The target is glutathione transferase from Entelegynae.

Target sequence: MAKYKIIDYVYPTTGELARLILQYKDVEYDDEKVDSPDRIYEAEEDSPFGVLPILLVDGKVVAQQNGIPRYLARELDLVGRNNEEAAICDMVMDGLGVMFSKVRGNQISKLDAKQQIALFKQMIEEDVPRFLAKYERFLEKSDLKSGYLASEQLTWCDLGVALTFAGMQIRQPKLLEKYPRLKHFVDKVTANDVVSLFIETELAPCSRKVIDGAMKAHFGAKRLHPVPPRMNAAPLHPMIPFYASQA

Starting minibinder sequence: SKMLKEFLKEQGASDFEELKEIMGTLDRDILERTLDFTIDLGEETFGNGFEMSWVMFPVKKIADNISKGNYQQGFEDLALLLELIIEANEKR

Computed backbone of the complex, before any changes:
């Protein structure tokens, strides 16, 4: 058995950054993707916060969207050269959390549809552009020659930010056109062969089958088409979608 | 927009405003087909990214309203969601 095991849903989640870190450092790991209600329930009970993904390190649980990749980054020398650079990694990744905070902080599953639509609209029209500008400005003010966010060496926050915006950019190719420094940064990080392959194989557009599977996993028995007649949500944290949780 | 134009033609609408008039008849089958199209357009617009996961939250609520016969509320929320996704699709 490998030292590291990820237990996750069958669709992309916040676990993608952990997978990328492990692959970037060429570290073996076991990857269990759960797809049955009983197995999902068991796995969620092993999480201290009732949601997946979790990381098992020699059987010990590490959880949460930034807790998991930060742990791996500390283990695998991806936190920079000193405490200041490690703190900048944390600042940068916390910034992604703020970018998605309106949806995450409101317990989205408890809101009605009009409220959910309004928060999603604010996020894509206001928060995302505002934070793209903030990351552009962060890079503009940086003295680093590497072009990375925290260190002259690549760190986990570079992988995290690049993965987030590269993921968005797959279906929104003009996303970064007004942010040339951020675009260059994302292009630089994703030009790495491991990162490029990961994006091509793991972040490619979901098939309808994967979306329907996610609906079934989260909301009970569901069909490919049409819309589910009623959804009985498991006690799932609103951070389950990878990029929403990443934020 | 090619997907939208094709769907509009299938429904007998020339634009989104006409589609909303058709949806406003509160026919369950029309609402269900439109919601299914909204999901497909969402996938085309956002892919497997985080945005699509967020779209599925209001989809669940809309579906529940339609299944319970709350067609007016289902229509209103569906029109808002579809309008948002159309606008996002056109900007990409």
């Amino acid at each position: 058995m490998a030292k590291y095991k990820i237990i996750d849903y069958v669709y992309p989640t916040t676990g993608e950054l952990a997978r990328l870190i492990l692959q970037y450092k060429d570290v073996e790991y076991d990857d269990e993707k759960v797809d049955s209600p009983d197995r999902i329930y068991e796995a969620e009970e092993d999480s201290p916060f009732g949601v997946l993904p979790i990381l098992l390190v020699d059987g010990k649980v590490v959880a949460q969207q930034n807790g998991i990749p930060r742990y791996l980054a500390r283990e695998l020398d991806l936190v920079g050269r000193n405490n200041e650079e490690a703190a900048i990694c944390d600042m940068v990744m916390d910034g992604l959390g703020v970018m998605f905070s309106k949806v995450r902080g409101n317990q989205i599953s408890k809101l009605d549809a009009k409220q959910q639509i309004a928060l999603f609209k604010q996020m894509i029209e206001e928060d995302v552009p505002r934070f793209l500008a903030k990351y552009e400005r962060f890079l503009e003010k940086s003295d680093l020659k590497s072009g990375y966010l925290a260190s002259e060496q690549l760190t986990w926050c570079d992988l995290g930010v690049a993965l987030t915006f590269a993921g968005m950019q797959i279906r929104q190719p003009k996303l970064l056109e007004k942010y040339p420094r951020l675009k260059h940064f994302v292009d630089k990080v994703t030009a790495n062969d491991v990162v490029s392959l990961f994006i091509e194989t793991e972040l490619a557009p979901c098939s309808r089958k994967v979306i329907d599977g996610a609906m079934k996993a989260h909301f009970g028995a569901k069909r490919l088409h049409p819309v589910p007649p009623r959804m009985n949500a498991a006690p799932l944290h609103p951070m389950i979608p990878f990029y929403a949780s990443q934020a | 927009s090619k997907m939208l134009k094709e769907f509009l033609k299938e429904q007998g609408a020339s634009d989104f405003e006409e589609l909303k008039e058709i949806m406003g008849t509160l026919d369950r089958d029309i609402l269900e087909r439109t919601l299914d199209f909204t999901i497909d357009l969402g996938e085309e617009t956002f892919g497997n990214g985080f945005e699509m996961s967020w779209v599925m939250f209001p989809v669940k609520k809309i579906a529940d309203n339609i299944s319970k016969g709350n067609y007016q509320q289902g229509f209103e929320d569906l029109a808002l969601l579809l309008e948002l996704i159309i606008e996002a699709n056109e900007k990409r």

All structures here are predicted, and every gain or loss in binding is computed from them rather than measured.

What happens when the binder takes the changes Phe46 to Tyr and Leu84 to Ile?

Prediction: The variant ranks far lower than the starting design, which remains the template. Tyr46, in helix 3, still meets the target's Phe120. In helix 5, Ile84 keeps the target's Phe120 and Lys121 but trades Ile124 for Ile117. The binder shifts, losing its Glu87 salt bridge and Arg92 hydrogen bond, which suggests that this patch is sensitive even to an added hydroxyl or altered branching.

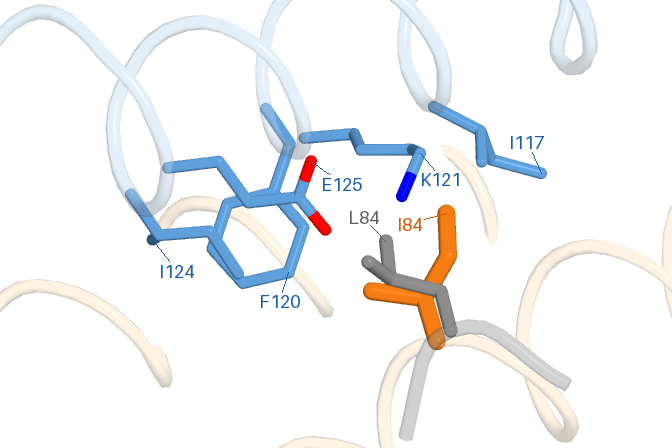
Leu84 to Ile, with the old side chain gray, the new one orange, and target residues including Ile117, Phe120 and Lys121 blue. Only one of the repeated predictions is pictured each time, with dashes for its possible hydrogen bonds; the description keeps to bonds found in a majority of the models.

How does the binder fare with Glu44 to Tyr, Lys61 to His and Asp64 to Gln?

Prediction: It is expected to be a much weaker binder, and it cannot be placed reliably. In the template, Glu44 and Asp64 make little or no contact, whereas Lys61 in helix 4 hydrogen-bonds to the target backbone at Ser109 and Leu111. The shorter histidine may not reach those atoms.

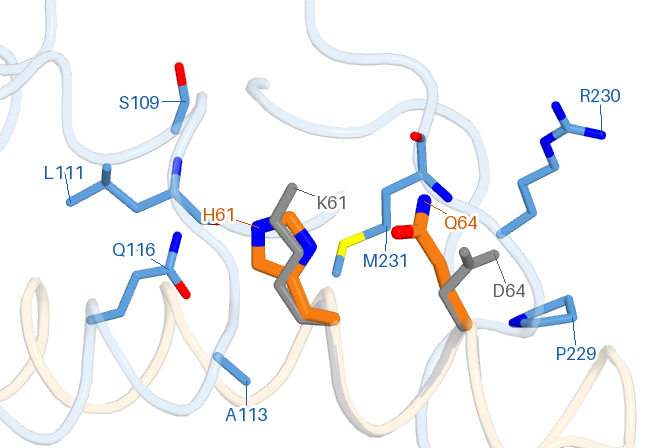
Lys61 to His and Asp64 to Gln, overlaid on the template's pose, with target Ser109, Leu111 and Arg230.

What follows from Val59 to Asn, Ala63 to Gly and Leu81 to Val?

Prediction: This variant ranks far lower, with no dependable binding position. Of the three original residues, only Leu81 has a steady partner, the target's Ile117. Asparagine and glycine both suit helices poorly, so the other two changes may unsettle helix 4.

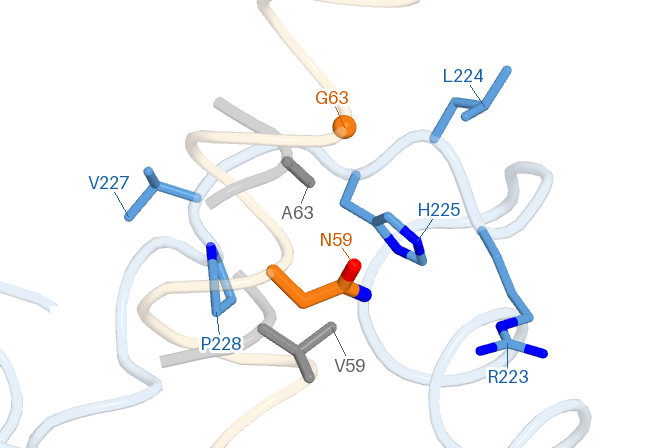
Ala63 to Gly and Val59 to Asn, with target Arg223, Leu224 and His225.

How do Phe50 to Trp and Phe57 to Leu, both in helix 4, affect the design?

Prediction: A weaker binder is expected. The larger ring at position 50 leaves the target's Phe100 for Met123, Ile124, Val128 and Met168, while Leu57 only grazes the target's Ile108 and Gln116, which phenylalanine pressed against. The binder shifts and its Glu43 parts from the target's Ile211, perhaps to make room for the tryptophan.

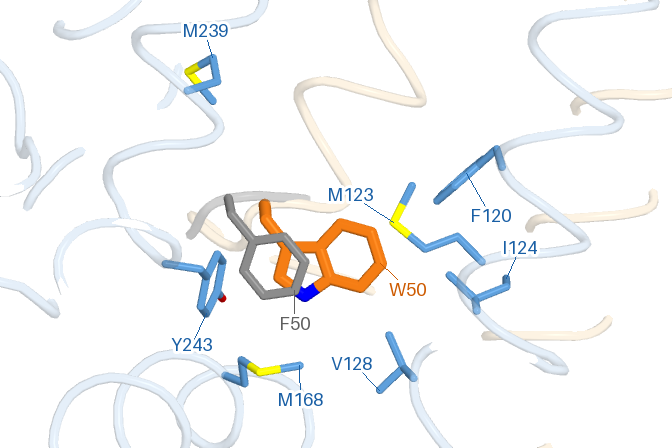
Phe50 to Trp, with target Met123, Ile124, Val128 and Met168.

What about Phe50 to Leu, Asp64 to Phe and Leu80 to Val?

Prediction: The variant ranks far below the template, and its placement is uncertain. Phe50 and Leu80 lie against the target's Phe100 and Ile117 respectively in the template, so shrinking both may loosen the hydrophobic fit. The new ring at position 64 replaces a residue with no steady target partner.

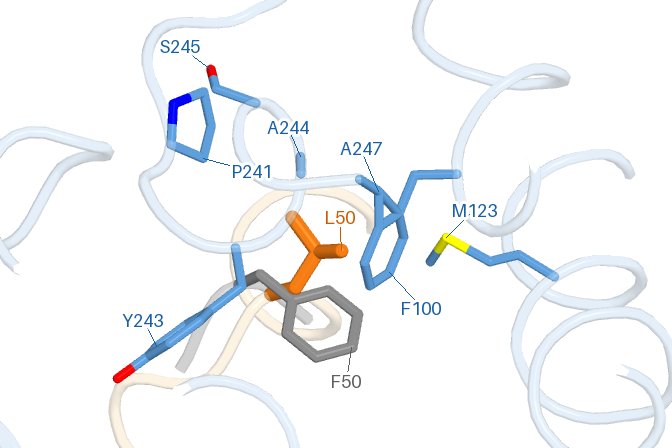
Phe50 to Leu, overlaid on the template's pose, with target Phe100, Met123 and Pro241.

Where do Phe46 to Ala and Val55 to Ile leave the binder?

Prediction: It ranks far lower and sits differently on the target. Both original residues touch the target's Phe120. Afterwards, Ala46 has no lasting contact and Ile55 meets the target's Ile117 instead. Hydrophobic cover around Phe120 plausibly helps hold the binder in position.

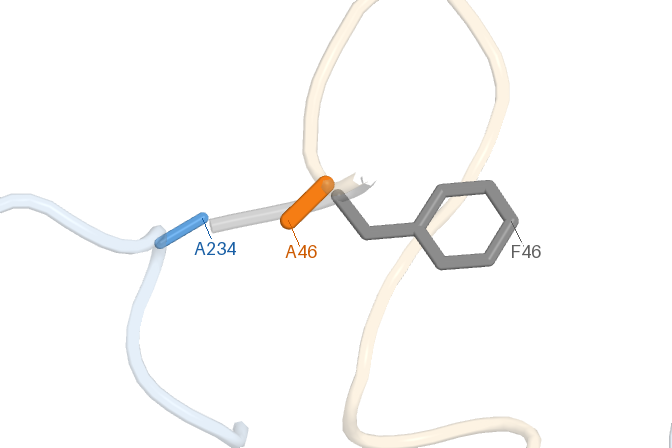
Phe46 to Ala, with the template overlaid on the new pose and target Ala234 shown.

What is the effect of Glu43 to Leu together with Phe57 to Pro?

Prediction: The variant ranks higher and becomes the template, carrying both changes forward. In helix 3, Glu43 touched only the target's Ile211, whereas leucine also reaches Cys206 and Arg208, and an uncharged side chain probably suits that spot better. Pro57 gives up the ring's contacts with the target's Ile108 and Ser109 and only brushes Gln116. As the binder shifts, its Asp36 and Thr45 gain backbone hydrogen bonds to the target's Arg208 and Gln172, while its Glu51 loses a hydrogen bond to Gln172. Neither change can be credited alone.

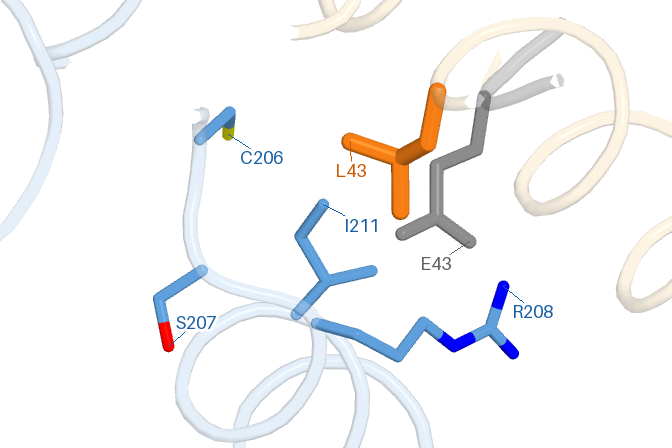
Glu43 to Leu, with target Cys206, Ser207, Arg208 and Ile211.

How does this template respond to Ser53 to Gln and Trp54 to Phe?

Prediction: The variant ranks about the same and is not kept. In helix 4, Phe54 retains the target's Phe120 and Met123 while exchanging Lys102 and Leu119 for Phe100, Val103 and Arg104. Gln53 loses serine's contacts with the target's Met239 and Pro241. Elsewhere, the binder's Lys91 gains a salt bridge and its Glu44 loses one, so gains and losses may cancel.

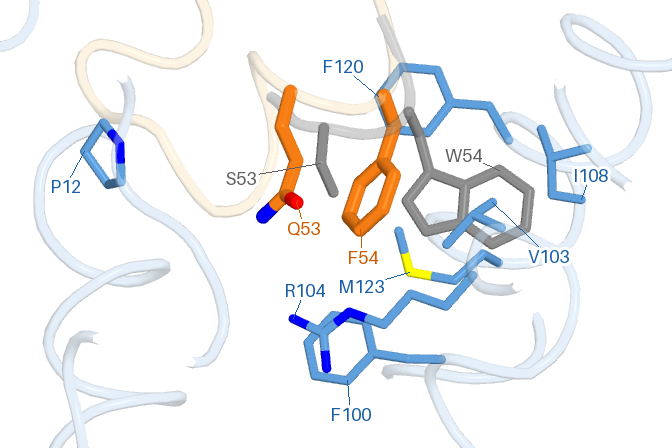
Trp54 to Phe and Ser53 to Gln, with target Phe100, Val103, Phe120 and Met123.

What do Lys60 to Val and Leu84 to Lys do?

Prediction: They are expected to give a much weaker binder. Lys60 had only glancing contacts, and valine has none. Leu84 rested against the target's Phe120, Lys121 and Ile124, all of which lysine abandons. A positive charge is probably unwelcome on a hydrophobic patch beside another lysine. The binder's Phe46 also comes away from Phe120.

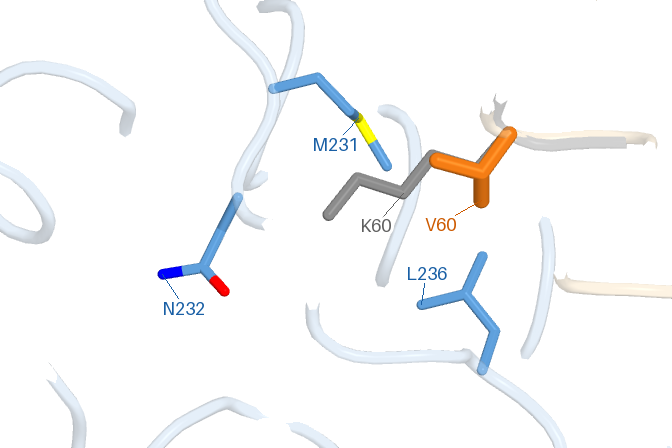
Lys60 to Val, with the template overlaid on the new pose and target Met231, Asn232 and Leu236 shown.

How does a variant with Lys61 to Pro and Arg92 to Glu compare?

Prediction: It ranks far lower. Pro61 still touches the target's Ala113 but cannot donate lysine's hydrogen bonds to Ser109 and Leu111, and it may distort helix 4. At the binder's C-terminus, Glu92 only skims the target's Arg171, whose backbone accepted a hydrogen bond from arginine. Both positions thus lose a polar attachment.

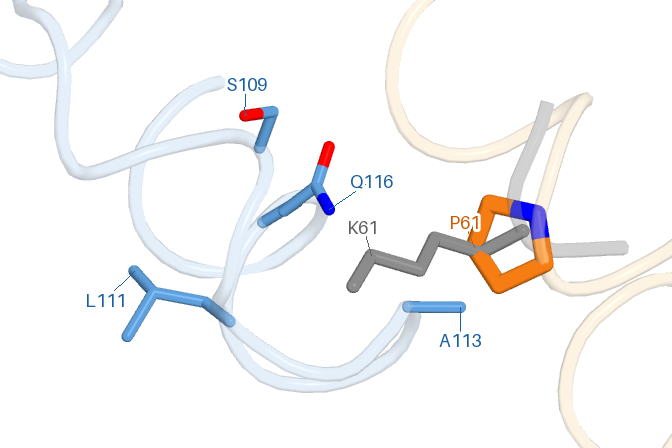
Lys61 to Pro, with target Ser109, Leu111, Ala113 and Gln116.

What results from Ser53 to Tyr, Ala63 to Leu and Arg92 to Ala?

Prediction: A much weaker binder is expected. Position 53 moves from the target's Met239 and Pro241 to Tyr11, Pro12 and Thr13. Leu63 keeps the target's Phe219 and adds Leu224, while Ala92 loses arginine's contacts altogether. The binder shifts and its Thr45 hydrogen bond also breaks, so the added bulk may displace better interactions than it supplies.

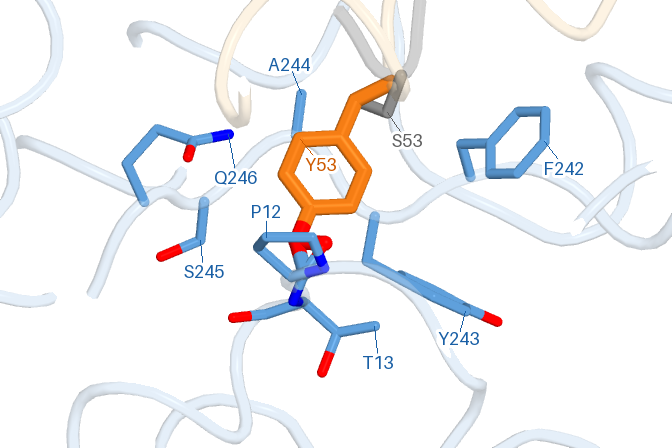
Ser53 to Tyr, with target Pro12, Thr13 and Tyr243.

Where does the combination of Arg28 to Gln, Leu35 to Glu and Lys60 to Ile rank?

Prediction: It ranks far lower, and no trustworthy arrangement of the complex emerges. The contacts do not explain this, since Arg28 and Leu35 have no steady target partners and Lys60 has only faint ones. A charge at position 35 might disturb how helix 3 fits within the binder.

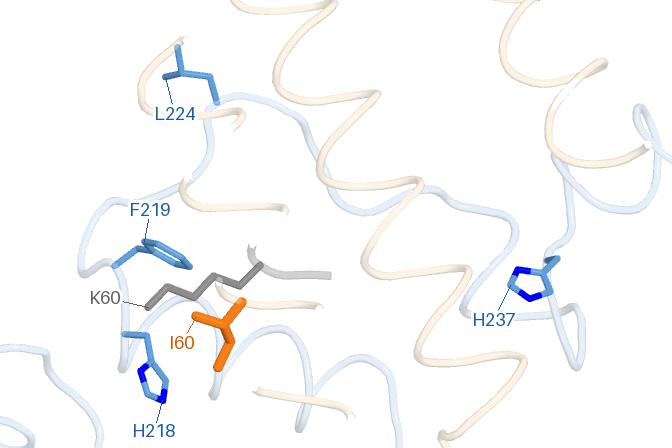
Lys60 to Ile, with target His218, Phe219, Leu224 and His237.

What happens with Glu6 to Asp, Glu51 to Val and Trp54 to Phe?

Prediction: This is expected to be a stronger binder, and all three changes enter the template. Position 6, in helix 1, stays off the interface. Glu51 held a charge against the target's hydrophobic Phe120 and Met168, whereas valine makes a nonpolar contact with Ile211. Phe54 keeps the target's Phe120 and Met123 and swaps Lys102 and Leu119 for Phe100 and Val103. Since Phe54 brought no net gain alongside Gln53, Val51 is a plausible contributor, though it is not tested alone.

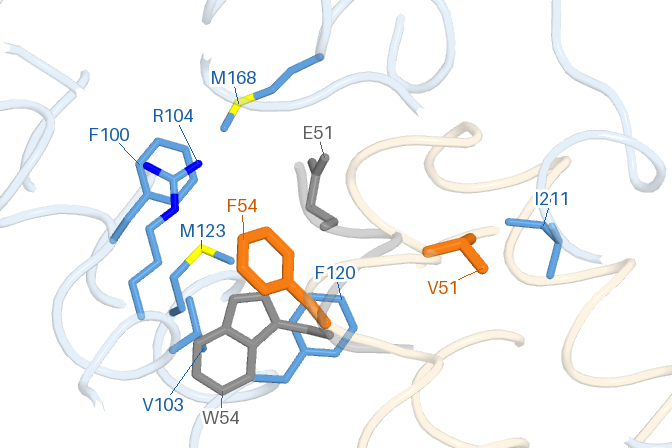
Trp54 to Phe and Glu51 to Val, with target Phe100, Phe120, Met168 and Ile211.

How do Arg33 to Trp, Leu35 to Phe and Leu43 to Phe, all in helix 3, play out?

Prediction: The variant ranks lower. Positions 33 and 35 join the interface, with Trp33 meeting the target's His225 and Pro229, and Phe35 its Leu224. However, Phe43 keeps only the target's Ile211, losing Cys206 and Arg208, and the binder's Asn48 loses its hydrogen bond to the target's Ser207. The new contacts apparently do not repay the looser fit along this stretch.

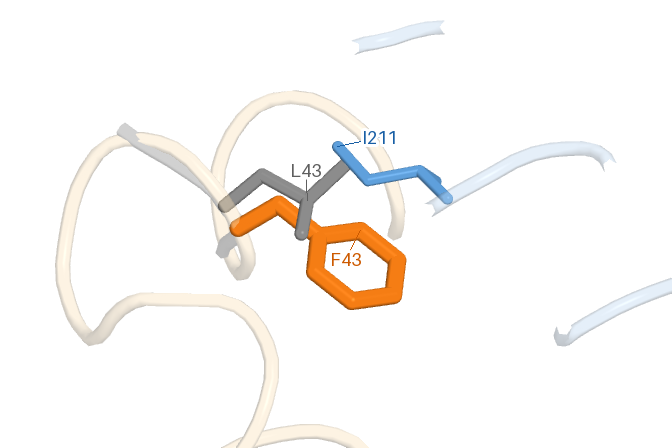
Leu43 to Phe, with the template overlaid on the new pose and target Ile211 shown.

What comes of Phe54 to His and Lys60 to Arg?

Prediction: The ranking is essentially unchanged, and the template stays. His54 keeps the target's Val103 and Phe120 but loses Phe100 and Met123. Arg60 remains on the target's Phe219, trading Met239 and Ile240 for Met215. Preserving a flat ring and a long, positive side chain may be enough here.

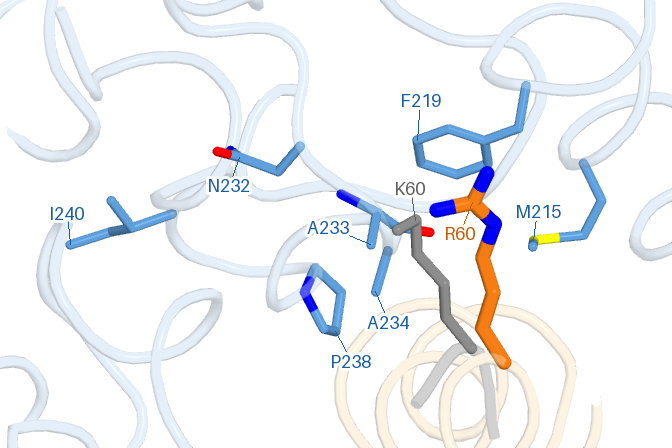
Lys60 to Arg, with target Met215, Phe219 and Ile240.

How does the design do with Glu32 to Phe, Ile39 to Phe and Arg92 to Tyr?

Prediction: It is expected to be a weaker binder. In helix 3, Phe32 touches the target's Leu236 and Ile240 but forfeits glutamate's salt bridge to Arg230. Phe39 keeps the target's Arg208 and adds Ile211, which the binder's Leu43 loses. Tyr92 settles against the target's Gln172 and Leu175, where arginine made only light contact nearby. The lost charge pair may outweigh these additions.

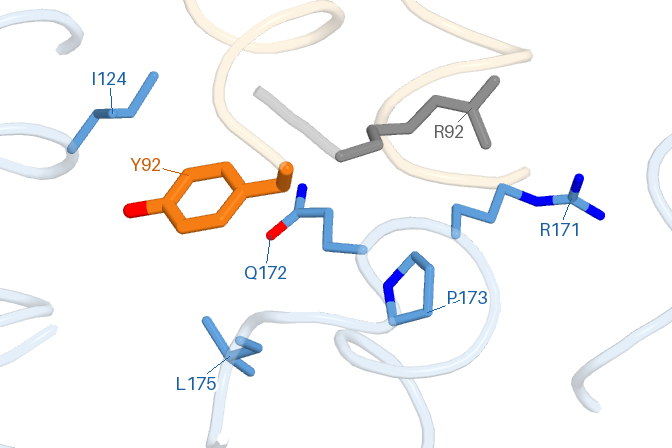
Arg92 to Tyr, with target Arg171, Gln172 and Leu175.

What if the changes are Asp36 to Glu, Phe54 to Pro and Leu80 to Gln?

Prediction: The variant ranks far lower. Glu36 preserves the salt bridge to the target's Arg208, and Gln80 still meets the target's Lys114 and Ile117. Pro54, however, largely vacates the target pocket formed by Phe100, Val103, Phe120 and Met123. Losing the ring, perhaps with strain in helix 4, is the likeliest cause.

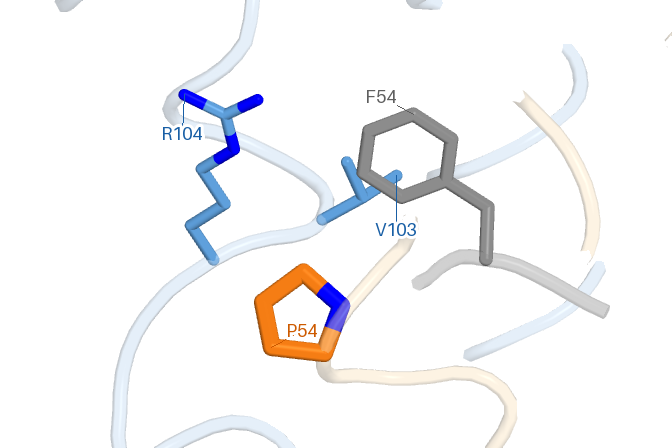
Phe54 to Pro, with the template overlaid on the new pose and target Val103 and Arg104 shown.

What is the outcome of Ala63 to Leu with Leu81 to Val?

Prediction: This variant ranks lower than the template. Leu63 reaches the target's Ile240 and Tyr243, where alanine had no steady partner, and Val81 still touches the target's Ile117. These contacts offer no clear explanation, although valine is shorter than leucine and less suited to a helix.

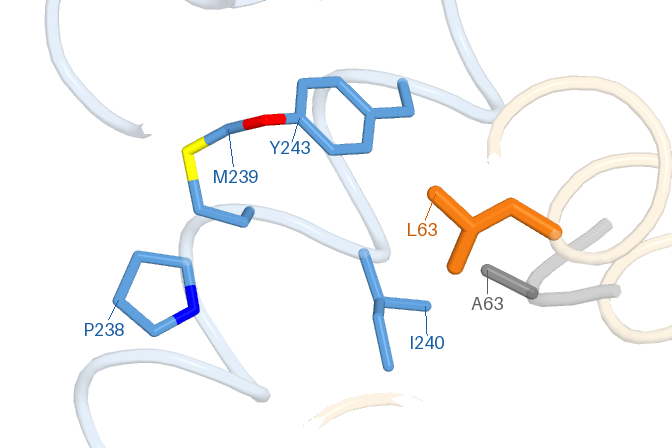
Ala63 to Leu, with target Pro238, Met239, Ile240 and Tyr243.

The best design overall combines Glu6 to Asp, Glu43 to Leu, Glu51 to Val, Trp54 to Phe and Phe57 to Pro. It ranks far higher than the start, and its interface is predicted with confidence.

Final sequence: SKMLKDFLKEQGASDFEELKEIMGTLDRDILERTLDFTIDLGLETFGNGFVMSFVMPPVKKIADNISKGNYQQGFEDLALLLELIIEANEKR

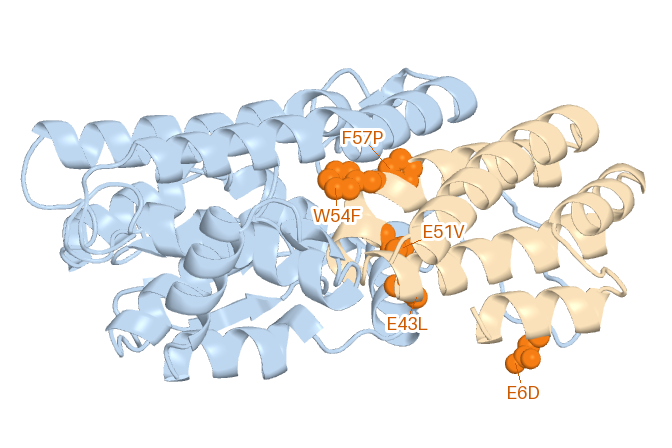
The final complex, with the target pale blue, the binder pale orange and the side chains that differ from the start as orange spheres.

For this target, the predictions favor a hydrophobic center supplied by helices 3, 4 and 5. The binder's Phe46, Phe54, Val55 and Leu84 surround the target's Phe120. Its Phe50 meets the target's Phe100 and Met168, and its Pro58, Leu80 and Leu81 cover the target's Ile117. Binder position 54 appears to need an aromatic ring, with tryptophan, phenylalanine and histidine all accommodated. At binder positions 43 and 51, modest aliphatic side chains facing the target's Ile211 are favored over glutamate.

Around that center, the predictions favor keeping the polar attachments. The binder's acidic Glu32 pairs with the target's Arg230, Asp36 and Asp40 with the target's Arg208, and Glu87 with the target's Lys121. The binder's Asn48 and Lys61 supply hydrogen bonds to the target backbone.

The predictions argue against a charge at binder position 84, a small residue at 46, proline at 54 or 61 (though it is accepted at 57), and bulky additions that gain peripheral contacts at the cost of existing ones. Because every variant combines several changes, these preferences for individual positions remain inferences.